Substitutions in a nanobody against a bacterial NUDIX domain

A phenylalanine on a helix of the target, a bacterial NUDIX domain-containing protein, is the most distinctive residue of this site. Around it lie helical arginines, strands rich in aliphatic side chains, and a loop carrying a glutamate and a proline.

Target sequence: MRRPKARQCAALPCRRDADGALSVLLITSRETRRWVAPKGWPMPERGSAGTAAREAFEEAGVLGVVSSPAIGRYVYEKRLSPKRAQRVEVEVHRLDVIEELAEWPERSQRTRRWFTVREAAEAVEEEGLAALILAIA

Starting nanobody: QVQLVESGGGLVQAGGTLKLSCAASGSGFEILLMAWYRQAPGKQRELVASITIDGSTNYADSVKGRFTISKDNAENTLYLRMNSLKPEDTAVYYCKAFALNGSSVLPYWGQGTQVTVSS

Co-folded model of the target and the binder:
């Protein structure tokens, strides 16, 4: 068995609208400005779910409760240079949002937007992430 | 669990200054956001100011330029310096914290401290 050496932890922030419909929050990536879930490299003392909660705060300015178990995992290729890419596995955690901040650490670097589940699945580039988003509905 | 204890409230004349403190205690958590809320008689509790662990601040329009939120990470203490106080600032002021423990970020409230601004 070959374990991925590059693994990240993501939060998929969720809320229910007044009519009960589920919405998900996405942010733009810093360099390519594409829609992604908040995510980052594992923080040793927090585990995957704790890392996801912390990254949701730092990148997306949301606070809440991570549900167990994780939604699932997807793989994407991270471009390191024009000739070099790294295969990264991402473990995705549902986060039920309690609070949305007006100011947060990466506010100036990110655009934040709420989407319906279907809109979010259409907005992200990674088919694996889109499939995980559709599965929460 | 996070425990929050406010202090520094009291009676002050209009135009005066007051400094509130909120001491946070407990173990096994990381406080990501602290905030001051206030509630005047007959009104809903409203956000006054907030500060994130990295120092990003947010203020209600009604207090911008008059109030300053700050924290002392070494003492785990939140402050609100209130200048140019008005009778409209009269309220119970509450400390709130959002703390990460394990994989959940949950809110905690203090008991509140009364601020009364006389004309």
């Amino acid at each position: 068995m070959r374990r991925p050496k590059a693994r990240q932890c993501a939060a998929l922030p969720c809320r229910r609208d007044a009519d009960g419909a589920l919405s998900v929050l996405l942010i733009t990536s810093r360099e390519t400005r594409r829609w992604v879930a908040p995510k980052g490299w594992p923080m040793p003392e927090r585990g995957s779910a704790g890392t996801a909660a912390r990254e949701a705060f730092e990148e997306a300015g949301v606070l809440g409760v991570v549900s167990s178990p994780a939604i699932g995992r997807y793989v994407y290729e991270k471009r390191l240079s024009p000739k070099r890419a790294q295969r990264v596995e991402v473990e995705v955690h549902r986060l039920d949002v309690i609070e949305e901040l007006a100011e947060w650490p990466e506010r100036s670097q990110r655009t934040r937007r709420w989407f319906t589940v279907r809109e979010a699945a259409e907005a992200v580039e990674e088919e694996g992430l889109a499939a995980l988003i559709l599965a929460i509905a | 669990q996070v425990q929050l204890v406010e202090s520094g409230g009291g009676l002050v004349q209009a135009g005066g200054t007051l400094k509130l403190s909120c001491a946070a205690s407990g173990s096994g958590f990381e406080i990501l956001l602290m905030a001051w809320y206030r509630q005047a008689p007959g009104k809903q509790r409203e956000l006054v100011a907030s500060i994130t662990i990295d120092g990003s601040t947010n203020y209600a329009d009604s207090v911008k330029g008059r109030f300053t939120i700050s924290k002392d990470n070494a003492e785990n203490t939140l402050y609100l310096r209130m200048n140019s106080l008005k009778p409209e600032d009269t309220a119970v002021y509450y400390c709130k914290a959002f703390a990460l423990n394990g994989s959940s970020v949950l809110p905690y409230w203090g008991q509140g401290t009364q601020v009364t601004v006389s004309s």

Numbering runs sequentially along each chain and follows no antibody scheme. All structures and binding outcomes here are computed, and none is measured. Each trial makes one substitution in the running best, initially the starting nanobody, and is compared with it.

For the P107G variant, the predicted strength of binding shrinks. Pro107 in CDR3 only grazes target Ile98, and glycine makes no steady contact. Binder Glu30 also stops resting against target Arg54. Proline may matter by restraining the loop, which glycine leaves freer to move.

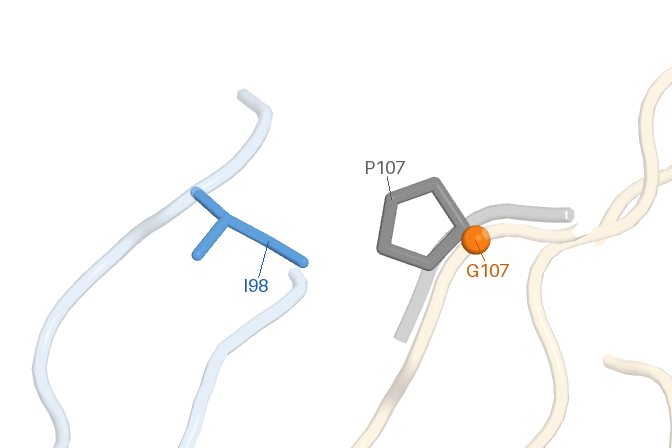
P107G beside target Ile98, with the old side chain in gray, the new in orange and target residues in blue. The close-ups each come from a single predicted structure, whose polar contacts are dashed; a bond that most other predictions lack is treated as absent in the text.

D54K is probably a much worse binder. Asp54 in CDR2 rests against target Pro105, but with lysine the complex cannot be modelled reliably. A longer side chain of opposite charge may suit this spot poorly, though no trustworthy contacts show why.

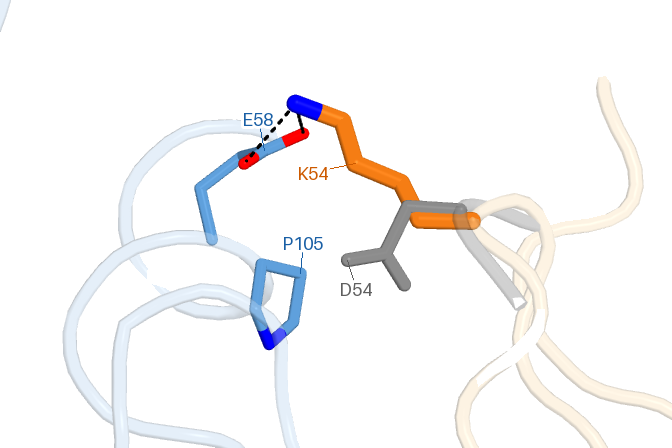
D54K with target Glu58 and Pro105.

The predicted effect of D54S is unfavorable for binding, though milder than that of lysine. Serine only brushes target Pro105, which suggests that it is too short to replace aspartate fully.

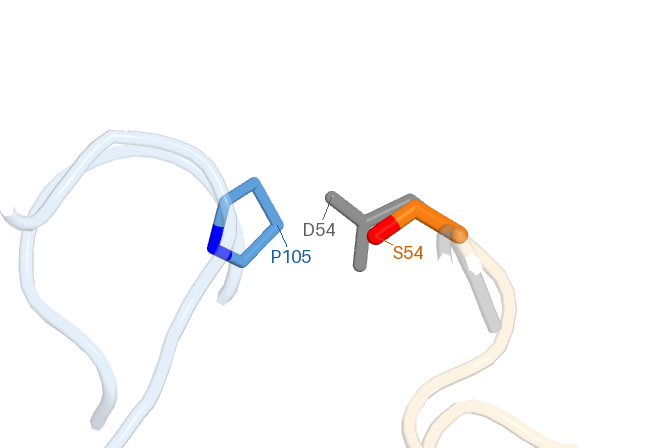
D54S with target Pro105.

With S104Y, the predicted strength of binding falls sharply. Ser104 in CDR3 lies against target Val65, between binder residues that hydrogen-bond to the target backbone. Tyrosine yields no dependable model of the complex, perhaps because its ring cannot fit where the chains run so close.

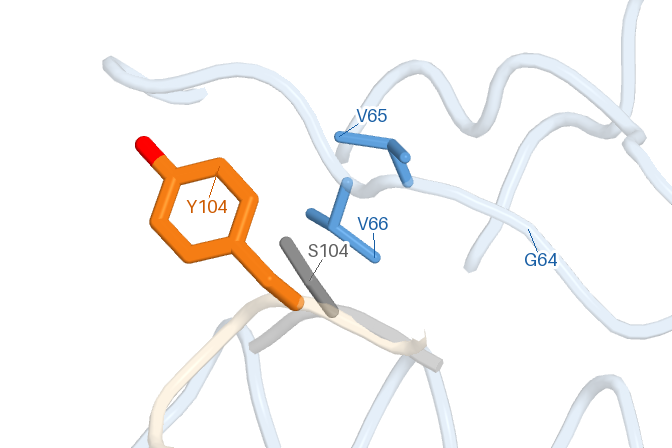
S104Y with target Gly64, Val65 and Val66.

K96R probably makes a worse binder. Lys96, at the base of CDR3, has only a glancing contact with target Glu99, whereas arginine forms a salt bridge with it. That apparent gain leaves the decline unexplained.

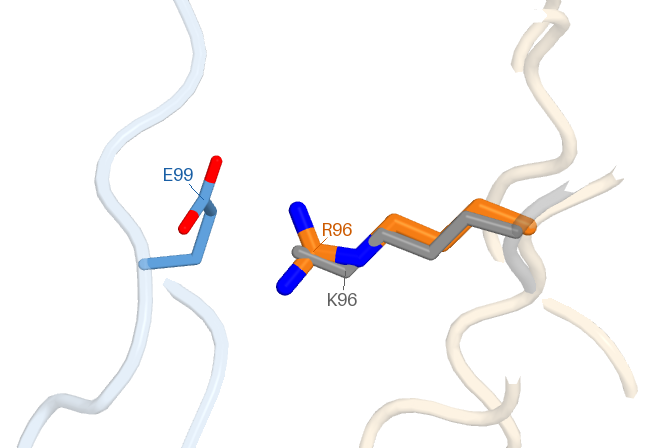
K96R with target Glu99.

The computed effect of N58V is favorable for binding, and this variant becomes the running best. Asparagine and valine at this CDR2 position both sit against target Glu103. With the partner unchanged, one possible reason is that valine fits the nonpolar stem of the glutamate without burying a polar amide.

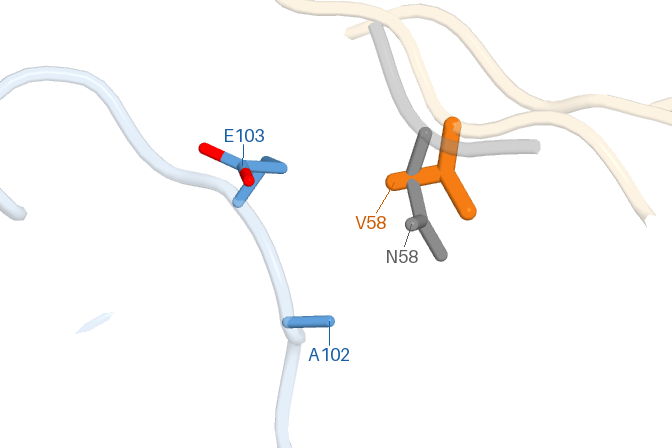
N58V with target Ala102 and Glu103.

For the E30L variant, built on N58V, the expected strength of binding drops. Glu30 in CDR1 forms salt bridges with target Arg46 and Arg54. Leucine lies against both arginines but cannot pair with their charges, so nonpolar contact appears to be an incomplete substitute.

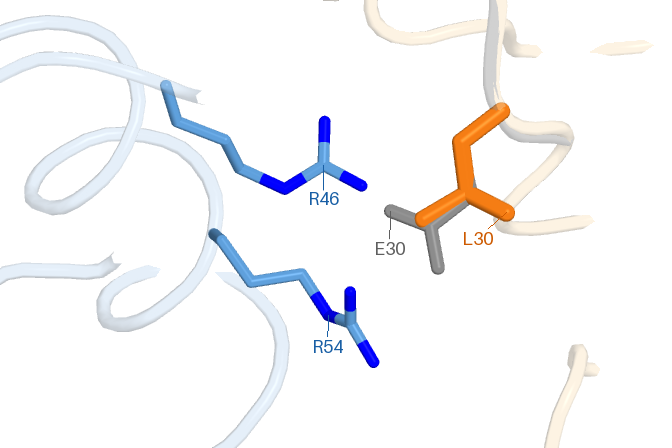
E30L with target Arg46 and Arg54.

L33M is likely a far worse binder. Leu33 in CDR1 nestles against target Leu63 and Leu101, while methionine meets Phe57 instead. The interface rearranges: binder Thr52 and Ile53 leave Phe57, and Glu30 no longer leans on Arg54. New contacts from binder Lys96, Phe98 and Val105 to target Glu99, Leu101 and Ala53, respectively, evidently do not compensate. Branched leucine may seat the loop better than flexible methionine.

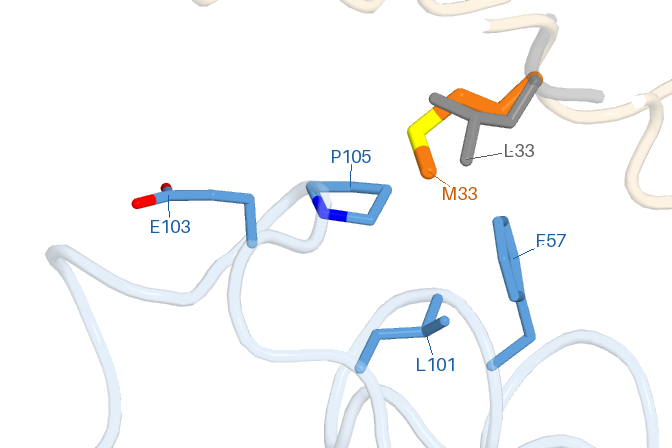
L33M with target Phe57, Leu101, Glu103 and Pro105, with the old binder overlaid on the new pose.

The modelled effect of L32M is strongly unfavorable for binding. Methionine keeps the target partners of this CDR1 leucine: Arg54, Phe57 and Leu63. Elsewhere, binder Phe98 reaches target Ile98 and binder Ser104 hydrogen-bonds to the Val66 backbone. However, binder Leu100 loses both arginines and Glu30 loses its snug fit against Arg54, so the cost may lie in disturbing neighbors.

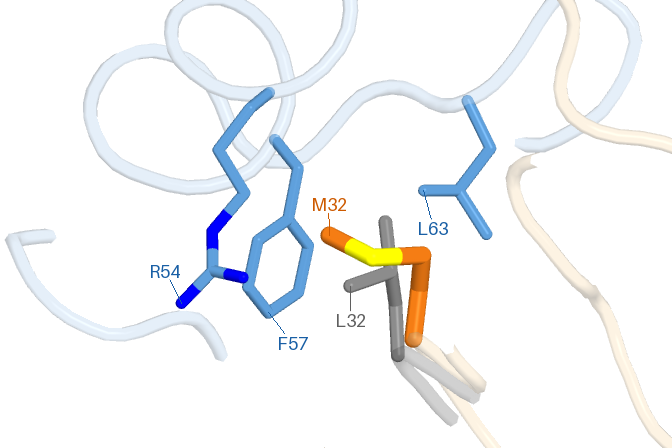
L32M with target Arg54, Phe57 and Leu63.

With V58K, the computed strength of binding shrinks greatly. Lysine gives up valine's contact with target Glu103 and merely skims Ala102. Despite the opposite charges, no salt bridge forms. A compact nonpolar side chain seems to suit this position better.

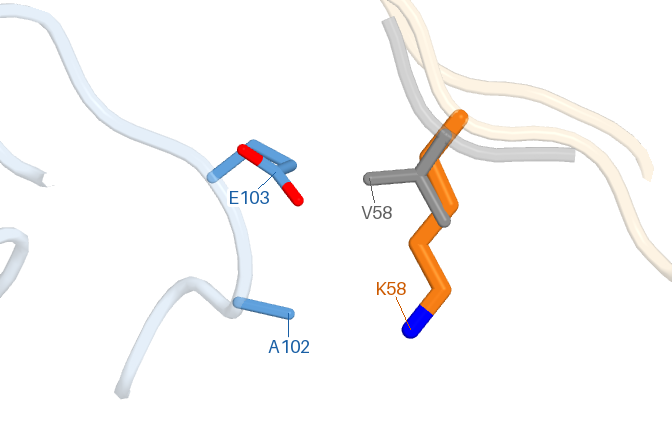
V58K with target Ala102 and Glu103.

F98H probably gives a much poorer binder. Histidine, like the CDR3 phenylalanine it replaces, touches target Leu63 and Glu99, and binder Lys96 gains a salt bridge to Glu99. The contacts show no loss, but a polar ring may be a poor partner for the hydrophobic Leu63.

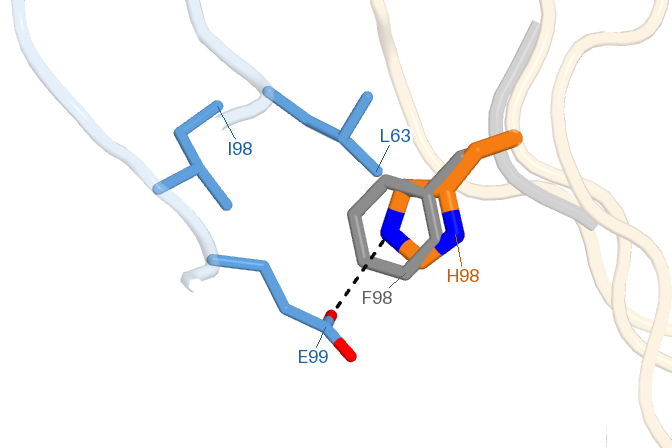
F98H with target Leu63, Ile98 and Glu99.

The expected effect of E30A is highly unfavorable for binding. Alanine loses the salt bridges to target Arg46 and Arg54 and retains only a faint touch on Arg46. It fares worse than leucine, suggesting that reach matters here as well as charge.

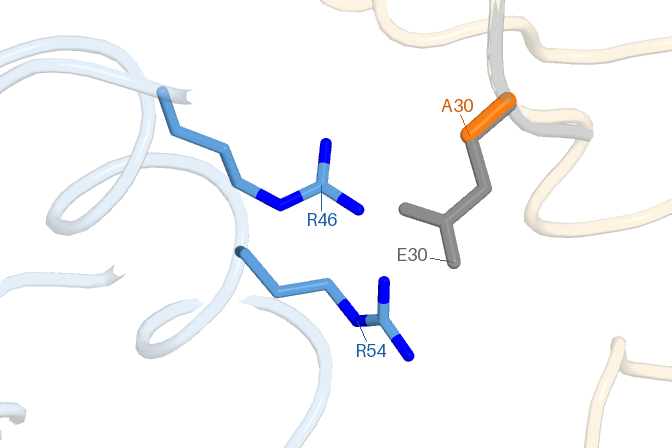
E30A with target Arg46 and Arg54.

For the S103V variant, the modelled strength of binding falls steeply. Ser103 in CDR3 sits against target Ala49 and Val66 and shares a backbone hydrogen bond with Val66. Valine keeps that bond and the Ala49 contact but no longer fits closely against Val66. Branching may be awkward here, although so small a contact change hardly explains so large a decline.

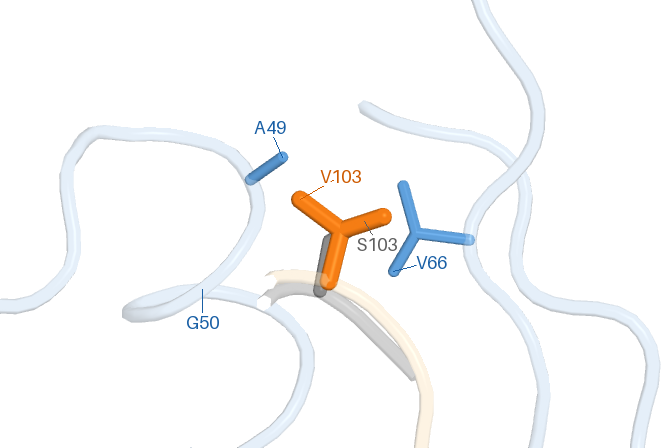
S103V with target Ala49, Gly50 and Val66.

D54L is probably a far weaker binder. Leucine still rests on target Pro105, but binder Leu33 loses target Leu63, and Glu30 lifts from the side of Arg54. Touching the proline is evidently insufficient. With lysine, serine and leucine all falling short, aspartate's shape and charge may together help position the binder.

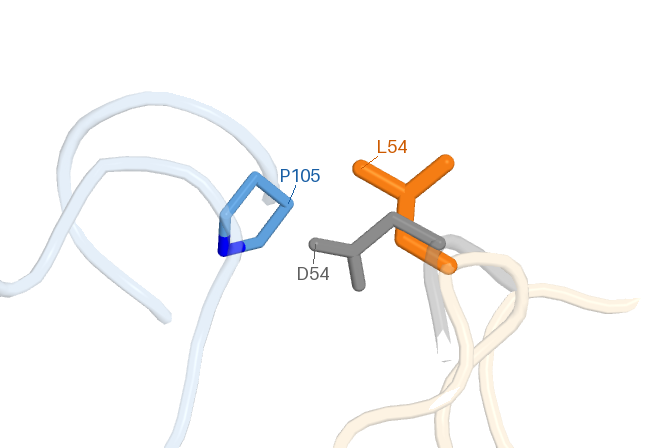
D54L with target Pro105.

The predicted effect of E30P is severely unfavorable for binding. No reliable complex emerges, so its contacts cannot be read. Proline removes the charge that pairs with target Arg46 and Arg54, and may also distort the CDR1 backbone.

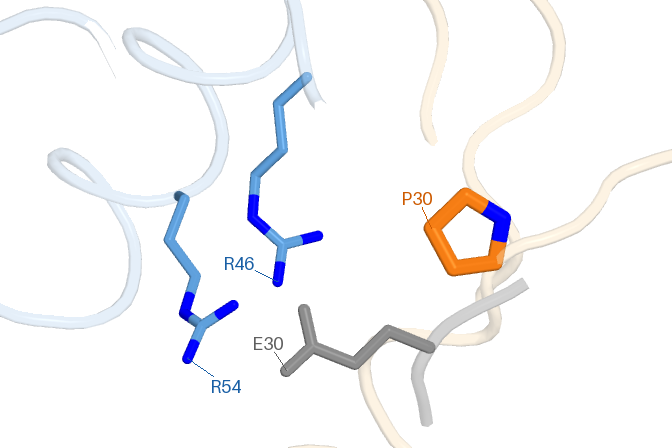
E30P with target Arg46 and Arg54.

With T57N, the predicted strength of binding persists at about the same level. Threonine and asparagine at this CDR2 position both only graze target Glu103, and neighboring binder Ser56 now settles against it. The position seems peripheral, and the substitution is not carried forward.

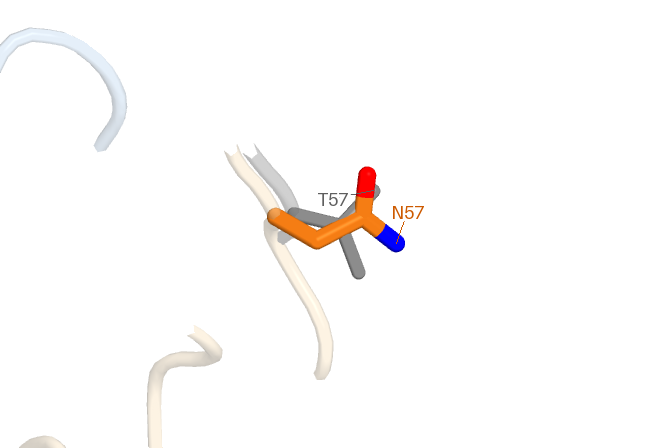
T57N, with no target residue near enough to be drawn.

F98V is probably a better binder, and it becomes the running best. Valine keeps target Leu63 and exchanges Glu99 for Phe57. Binder Leu33 moves from Leu63 to Phe57, binder Val105 reaches target Ala53, and binder Lys96 forms a salt bridge with Glu99. Meanwhile, binder Thr52 leaves Phe57, and Glu30 stops leaning on Arg54 while keeping its salt bridges. A smaller side chain that remains nonpolar, unlike histidine, may let the hydrophobic surfaces settle together. The Lys96 bridge is unlikely to be the whole reason, since it also appears with L33M and F98H.

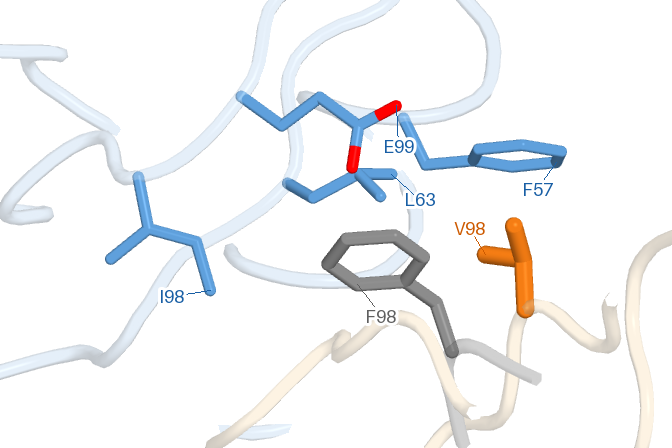
F98V with target Phe57, Leu63, Ile98 and Glu99.

The best design overall is N58V+F98V. It is predicted to bind far better than the starting nanobody, and its interface is modelled with confidence.

Final nanobody: QVQLVESGGGLVQAGGTLKLSCAASGSGFEILLMAWYRQAPGKQRELVASITIDGSTVYADSVKGRFTISKDNAENTLYLRMNSLKPEDTAVYYCKAVALNGSSVLPYWGQGTQVTVSS

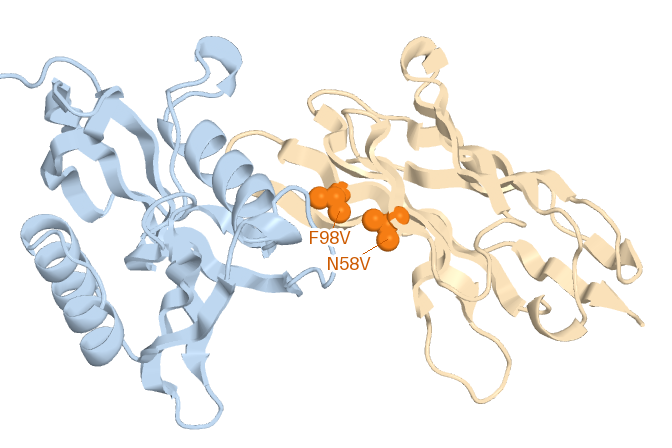
The final complex, with the target in pale blue, the binder in pale orange and the side chains that differ from the start as orange spheres.

The predictions favor a binder that covers target Phe57 and Leu63 with aliphatic side chains. Binder Leu32, Leu33, Val98 and Val105 surround Phe57, while Val98 and Pro107 cover Leu63, and Leu106 and Pro107 meet target Ile98. Leucine is preferred over methionine at binder positions 32 and 33, valine over either ring tried at 98, and proline over glycine at 107.

At the charged edges, they favor binder Glu30 paired with target Arg46 and Arg54, with binder Leu100 lying along those arginines. Opposite target Glu99, lysine is preferred over arginine at binder position 96. Toward the target loop, CDR2 does best with valine at 58, against Glu103, and with aspartate retained at 54.

Along the target strand, the modelled CDR3 hydrogen-bonds through its backbone, Ser103 to target Val66 and Val105 to target Gly64, and small serines are favored at binder positions 103 and 104. The predictions argue against added bulk in that stretch, against removing the acids at binder positions 30 and 54, and against assuming that a nearby target glutamate makes a new positive side chain useful.